# A helical minibinder against mannose-1-phosphate guanylyltransferase

A loop arginine marks this site on mannose-1-phosphate guanylyltransferase from an Armatimonadota bacterium, offering both a charge to pair with and a long side chain to lie against. A 90-residue minibinder meets it and the surrounding surface with two helices. Nothing here is measured: all structures and outcomes are predictions.

Target: MLVVLIMAGGKGTRLYPVSRESHPKQLMRIVSDQTMIEETYARVQGLAPPERVYIGTTADLLEPIRAQLPEVPSSNYIVEPVGRDTGPAIAYAALTIRRWHPDAVMVVLSADHVIRPTPDFQRVVRAAAAAARETHGLITMGVRPSRPETGYGYIKPGASQGAVHAVERFTEKPDRETAARFVAEGYLWNSGMFVWEVSAICEALRRYLPDIYDGVQQITAGERPAAEVFEGLRRVSIDFGVMEKAQNAYVVEADFLWDDLGSWTALERVLSPDGARNVVRGDFVPIDAAGCVVHSDGGIVAAIGVEDLVIVKSGDVVLVCRKEREQEIKGLVNLLKADTERKQYL

Starting binder: SEIERLQGQIAVVQGKIAKLEAQISVLESVLYDLREEKEEAEDAGNNPERVEELYKAIKVIKAKIKGKVKKLIPYEDLLEALEAQLAALQ

In silico complex, binder last:
């Protein structure tokens, strides 16, 4: 049977001013009338019932997430007292799930990715689950690249084994020239989605992250409070702590739309443009406006004689920047953090 | 006794495993810090030479981790074998 873990503890501000630390991307309506986490939950309907869906989060995000996912049982929230990256997060979830579903196959998803269409996603998940049972390995979902993206890690597939390949290598985020070579050579995007038997990931955690495994086991055994244990845990990602060390890592190829929405121009990849190539969420009134990405939470946005802008209206903040300079938005966020009079707009 | 001999061998192997695990843990903490610094440098967008330095440093640290994990595997296999021998005598 399948158990789903949705990792929802991220607090990134990459889609500022819509995403903020108190209201991160997964809680916001960015690509549809549903929030990103509502879309993620809907996407797993038919794979697992609500009692087999688990949410990994932090204490401050717990109540907002529960309001959006009322069908998920309160006991299925795995609440980290402090963030220590995906290694400890997955360890806490996996050891908790093992208590209730020791023979399950666990599907690990991010709460804030775009994935379409749902039937194709579910088909790949089921293929990965079958491979996880056959190999007893750690299956990652490798997305077939559509472009030489530099914001993702890549996976070099190795020897074929049924519906999956052994992973030959995980890469760092490359420069553009290297990314183009990876695409040409048949590398896959590292999506951060995993499928494994609960027993397999628990054994990998015990072997490769024994300090974290032992600490988290004390929590799930009721021997120590989570706050005390997590305060002492080091930060490590599951990719570096487990996947890159494992001898039993496999990749299943996925050929569905996948985007992590790391930038406003990502909306051009996931939404349909109008006749002037504007991509719009909200009420936009253009006169000679072309190639813009526009997102508004209310009211209208009117623009005259502009092109290739990002225009985002969120509450009391309006962000306008050229699409080519959108990577500088994090620098703007940092300036606002240092400004005691303007921190209220973060 | 044979039990005491096996217990002694297990303790020695456990010590070697613990040392390698501690070394790996330190390197992984360094790796985490380098990646955070690289992400911050990429976001700032004003020092491509520093980003390249961090990329190279990350590759070096990952290679060191991989080397120590390779040394760890035979000790883990030996420990499993010794523990099985001890269990068979009990």
């Amino acid at each position: 049977m399948l158990v789903v873990l949705i990792m929802a503890g991220g607090k990134g501000t990459r889609l500022y001013p819509v995403s903020r630390e108190s209201h991160p991307k997964q809680l916001m309506r960015i690509v549809s009338d549903q929030t990103m986490i509502e879309e993620t939950y809907a996407r797993v309907q038919g794979l697992a019932p609500p009692e087999r869906v688990y949410i990994g989060t932090t204490a401050d995000l717990l109540e907002p997430i529960r309001a959006q996912l009322p069908e998920v049982p309160s006991s299925n929230y795995i609440v980290e007292p402090v963030g220590r990256d995906t290694g400890p997060a997955i360890a806490y979830a996996a050891l908790t799930i093992r208590r209730w579903h020791p023979d399950a196959v666990m599907v690990v998803l991010s709460a804030d990715h775009v994935i379409r269409p749902t039937p194709d996603f579910q088909r790949v998940v089921r293929a990965a689950a079958a491979a996880a049972r056959e190999t007893h390995g750690l299956i990652t979902m490798g997305v077939r690249p559509s472009r030489p993206e530099t914001g993702y890690g890549y996976i070099k597939p190795g020897a074929s084994q049924g519906a999956v390949h052994a992973v030959e290598r995980f890469t760092e985020k490359p420069d553009r020239e290297t990314a183009a070579r990876f695409v040409a050579e048949g590398y896959l995007w590292n999506s951060g989605m995993f499928v494994w038997e609960v027993s397999a990931i628990c054994e990998a955690l015990r072997r490769y992250l024994p300090d974290i495994y032992d600490g988290v086991q004390q929590i799930t055994a009721g021997e120590r409070p989570a706050a005390e244990v997590f305060e002492g845990l080091r930060r490590v990602s599951i990719d570096f702590g487990v996947m890159e060390k494992a001898q039993n890592a496999y990749v299943v190829e996925a050929d569905f739309l996948w985007d992590d929405l790391g930038s406003w121009t990502a909306l051009e990849r996931v939404l349909s443009p109008d006749g002037a190539r504007n991509v719009v969420r909200g009420d936009f009134v253009p006169i000679d406006a072309a190639g813009c990405v526009v997102h508004s939470d209310g009211g209208i946005v009117a623009a005259i004689g502009v092109e290739d802008l990002v225009i985002v209206k969120s509450g009391d903040v309006v962000l306008v920047c050229r699409k080519e300079r959108e990577q500088e938005i994090k620098g703007l966020v940092n300036l606002l953090k240092a400004d005691t009079e303007r921190k209220q707009y973060l | 006794s044979e039990i005491e001999r096996l217990q002694g061998q297990i303790a020695v192997v456990q010590g070697k495993i613990a040392k390698l695990e501690a070394q790996i843990s330190v390197l992984e903490s360094v790796l985490y810090d380098l990646r955070e610094e690289k992400e911050e440098a990429e976001d700032a967008g004003n020092n491509p030479e520093r980003v390249e330095e961090l990329y190279k440093a990350i590759k070096v640290i990952k290679a060191k981790i991989k080397g120590k994990v390779k040394k760890l595997i035979p000790y883990e296999d030996l420990l499993e074998a010794l523990e099985a021998q001890l269990a068979a005598l009990q």

Each step makes replacements in the parent, the best design so far.

## Step 1: K38→R and K62→L

With K38→R and K62→L in the binder, predicted affinity falls sharply. In the parent, K38 on helix 1 only grazes target K173, while K62 on helix 2 forms salt bridges with target E172 and E244. The variant cannot be placed reliably and is dropped. The lost charge is the likelier cause, though the replacements are not separated.

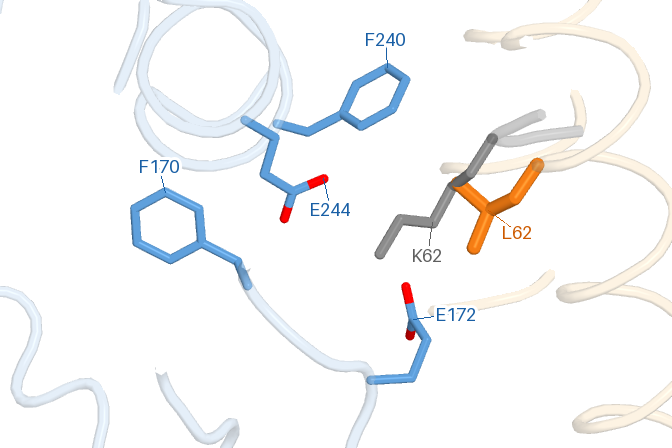
K62→L near target F170, E172, F240 and E244, with the old side chain gray, the new orange and the target's residues blue. These views use one predicted model apiece and draw its polar contacts as dashes; the text counts only contacts that most of the models share.

## Step 2: E28→R and E39→M

With E28→R and E39→M in place, the binder is predicted to fall far behind the parent, which stays. On helix 1, E28 pairs with target R234 and K245, whereas E39 merely brushes target R14 and K330. No dependable pose emerges, plausibly because arginine puts a positive charge between two others.

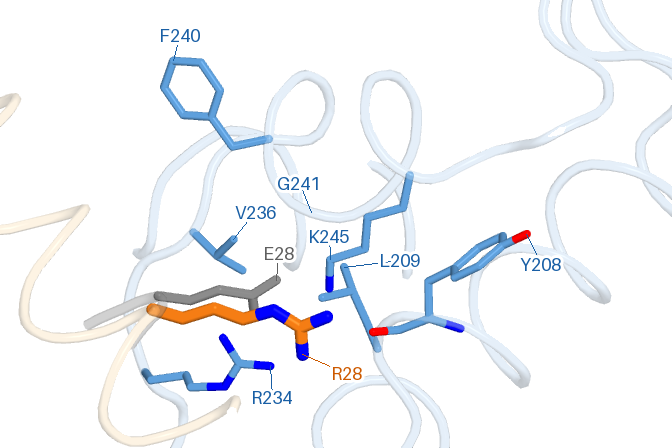
E28→R laid onto the parent's pose, near target R234 and K245.

## Step 3: E21→Y

For E21→Y, computed binding is about equal to the parent's. Binder E21, on helix 1, rests against target P210. Tyrosine keeps that contact, leans on target R207 and hydrogen-bonds to its backbone. These additions bring no evident gain, and the parent stays.

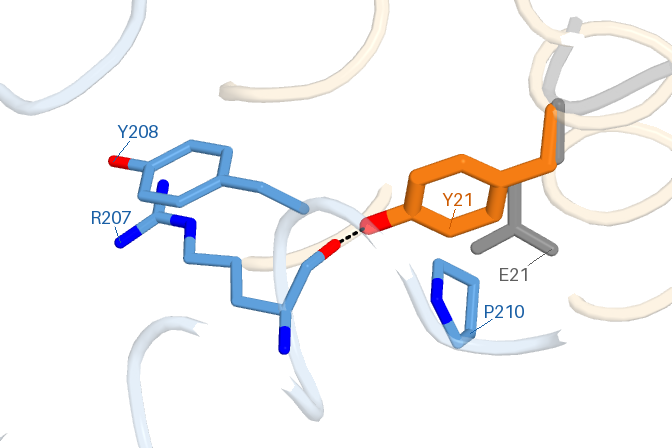
E21→Y beside target R207, Y208 and P210.

## Step 4: E28→P and S29→G

Against the target, E28→P and S29→G make for a far worse predicted binder, with no trustworthy pose. Proline cannot supply the salt bridges to target R234 and K245, and glycine removes a side chain that skims R234. Both residues also tend to destabilize helices, so charge and shape may suffer together. Neither is kept.

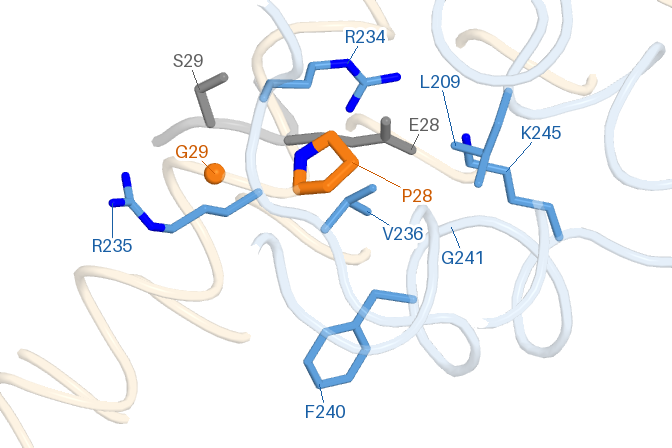
E28→P and S29→G laid onto the parent's pose, near target R234 and K245.

## Step 5: E21→Q

Were the binder to take on E21→Q, the expected result would be improved binding. Glutamine lies against target P210 just as glutamate does, so the contacts do not explain the gain. A neutral amide may be easier to shield from water beside the proline ring. This variant becomes the parent.

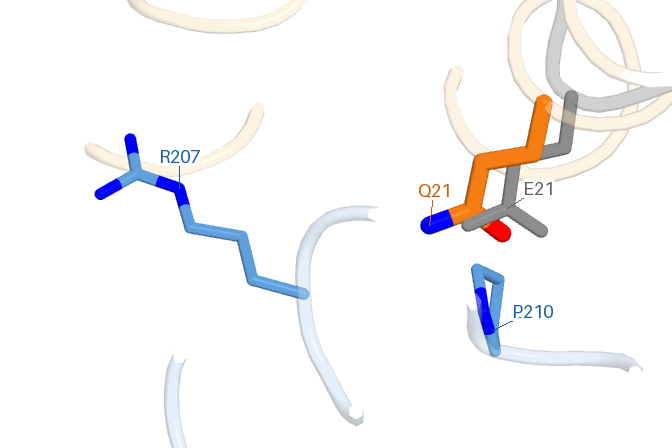
E21→Q beside target R207 and P210.

## Step 6: Q21→V and E76→K

When Q21→V and E76→K enter the binder, predicted affinity falls. Valine touches target D211 instead of P210. On helix 2, the salt bridge from E76 to target R207 gives way to a lysine near the like charge of target R206. Binder D77 and E80 pair with these arginines, apparently without making up the loss. Either replacement may be responsible, and both are dropped.

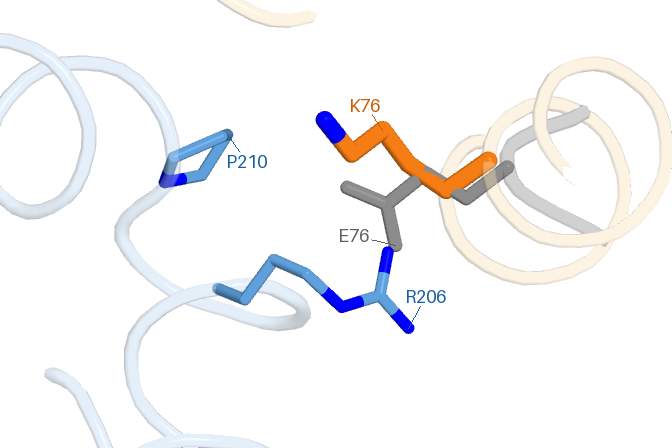
E76→K near target R206 and P210, with the parent laid onto the new pose.

## Step 7: E76→D

With E76→D in place, the binder is predicted to outperform the parent, and the replacement is kept. Both acids form a salt bridge with target R207. The shorter aspartate may give up less freedom in pairing, but the contacts reveal no difference.

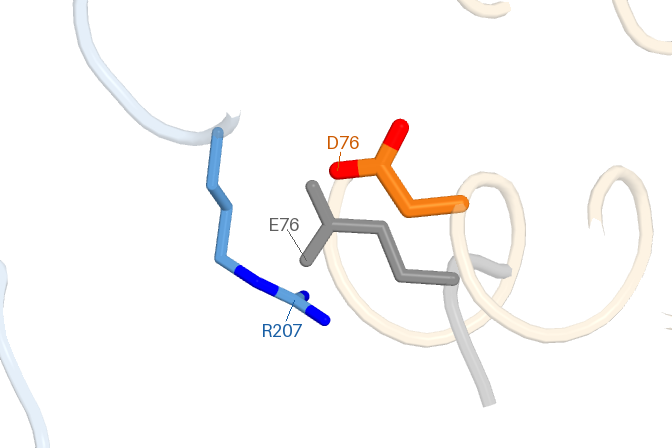
E76→D beside target R207.

## Step 8: S29→Y and Y32→W

For S29→Y with Y32→W, computed binding is far worse than that of the parent, which stays. The new tyrosine settles against target R234. Binder Y32, on helix 1, hydrogen-bonds to target D85 and nestles against D85, R235 and V236; tryptophan retains only R235. Binder E36 also loses its salt bridge to R235, suggesting that the added bulk fits these loops poorly.

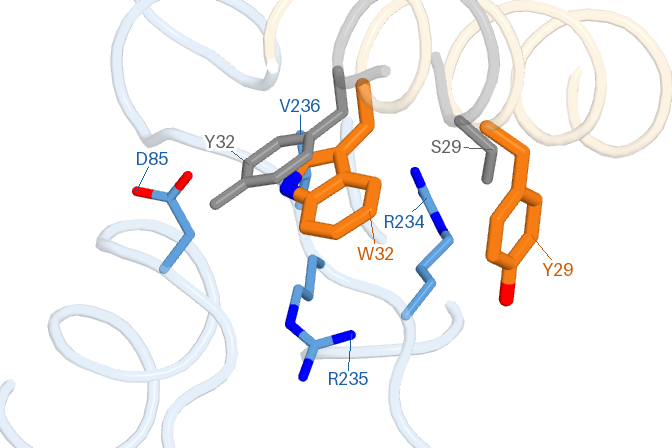
Y32→W and S29→Y among target D85, R234, R235 and V236.

## Step 9: L31→Q and K59→M

Together, L31→Q and K59→M make for a far better predicted binder, and both carry forward. On helix 1, L31 lies against target F240, which glutamine scarcely reaches. On helix 2, K59 has no steady partner, whereas methionine rests on target E172. Binder D76 also gains packing against target R207. The methionine contact is a plausible contributor, but neither replacement is tested alone.

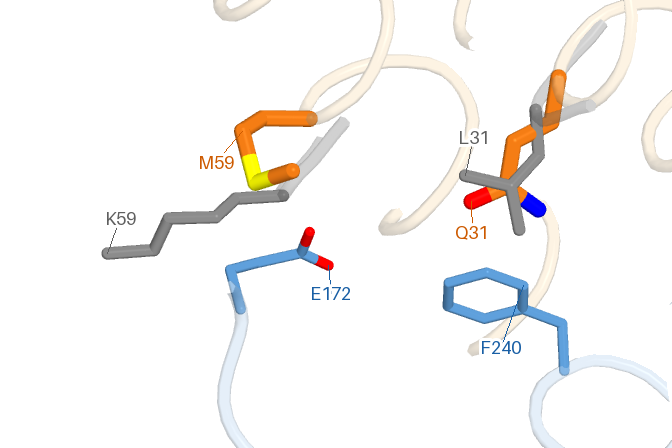
L31→Q and K59→M near target E172 and F240.

## Step 10: S29→W

Were the binder to adopt S29→W, the expected result would be a large loss of binding. Tryptophan presses on target R234, which serine only brushes. Binder S25 loses its contact with R234 and its hydrogen bond to target D211, and binder Y32 loses its bond to target D85. The ring seems to displace its neighbors, outweighing new contacts along helix 2. Serine stays.

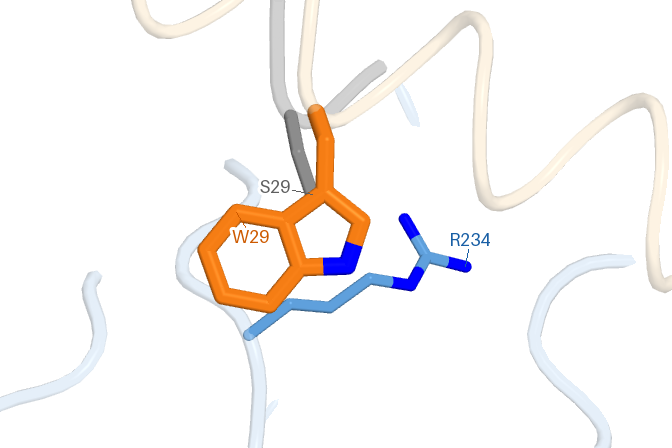
S29→W beside target R234.

## Step 11: Q21→R and D43→L

When Q21→R and D43→L go into the binder, predicted affinity falls steeply, and neither is kept. Arginine preserves this parent's contacts with target P210 and the R207 backbone. Farther along helix 1, leucine still touches target K330 but forfeits aspartate's salt bridge to it. Binder S25 also lets go of target D211 and R234. Either loss could matter.

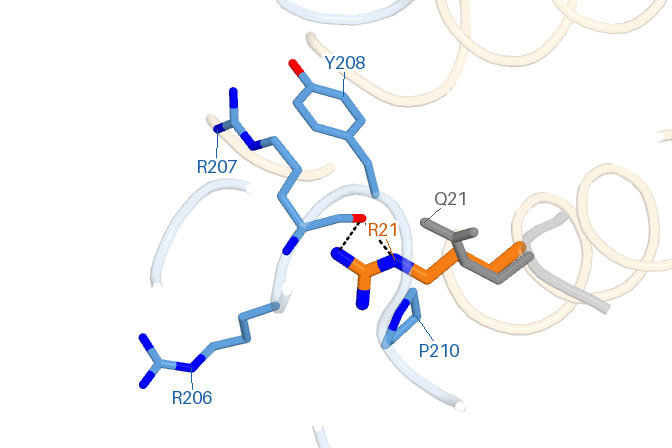
Q21→R near target R206, R207, Y208 and P210.

## Step 12: K62→A

With K62→A in place, the binder is predicted to underperform the parent. Alanine makes no lasting contact where lysine bridges target E172 and E244. This single replacement supports the inference from step 1 that the acidic pair favors a positive partner. Lysine stays.

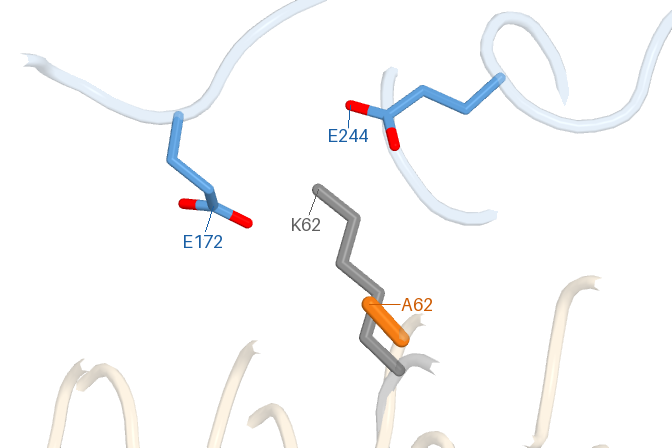
K62→A near target E172 and E244.

## Step 13: S25→A and E28→D

For S25→A with E28→D, computed binding is better than the parent's, and both are kept. Alanine gives up hydrogen bonds to target D211 and R234 but still lies against R234, while aspartate retains the bridges to R234 and K245. Binder Q31 and Y55 gain contact with target F240 and E172, respectively, although binder D76 nears the like charge of target E203. The smaller pair may let the helices seat more closely.

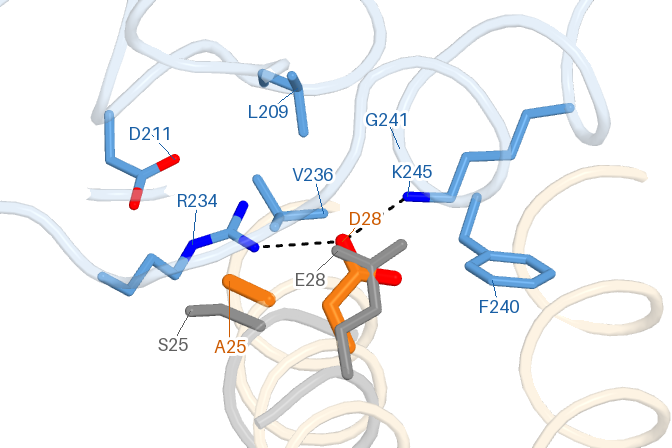
E28→D and S25→A near target D211, R234, F240 and K245.

## Step 14: D28→L

Against the target, D28→L makes for a far worse predicted binder, so aspartate stays. Leucine loses both salt bridges and only skims target R234, F240 and K245, while binder Q31 loses its packing on F240. Since the two side chains are similarly shaped, the missing charge is the probable cause.

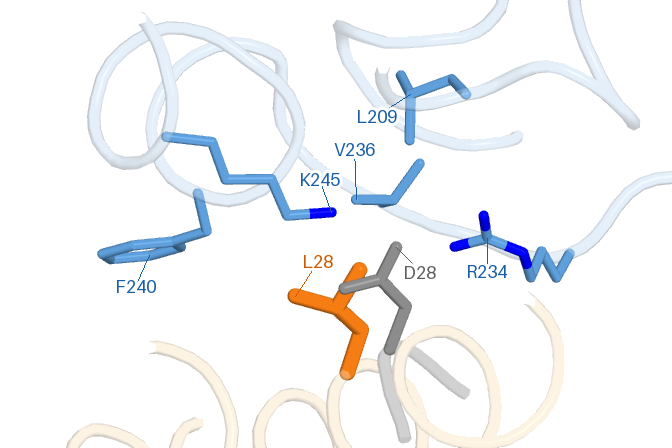
D28→L near target R234, F240 and K245.

## The resulting design

The best design is that of step 13, predicted to bind far better than the start. It carries E21→Q, S25→A, E28→D, L31→Q, K59→M and E76→D.

Final binder: SEIERLQGQIAVVQGKIAKLQAQIAVLDSVQYDLREEKEEAEDAGNNPERVEELYKAIMVIKAKIKGKVKKLIPYDDLLEALEAQLAALQ

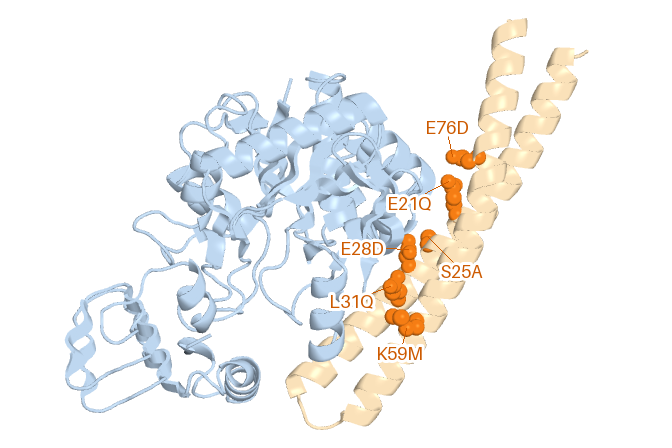
The final complex, with the target pale blue, the binder pale orange and side chains that differ from the start as orange spheres.

## What the target wants

The predictions favor complementary charges: an acid at binder position 28 between target R234 and K245, lysine at 62 between target E172 and E244, and aspartate at 76 against target R207. Glutamine is the preferred residue tried at 21, beside target P210.

On evidence from paired replacements only, they also favor binder A25, Q31 and M59, along with keeping Y32 against target D85 and D43 against target K330. They disfavor removing the charge at 28 or 62, placing a large ring at 29 beside target R234, and probably putting helix-breaking residues into the contact face.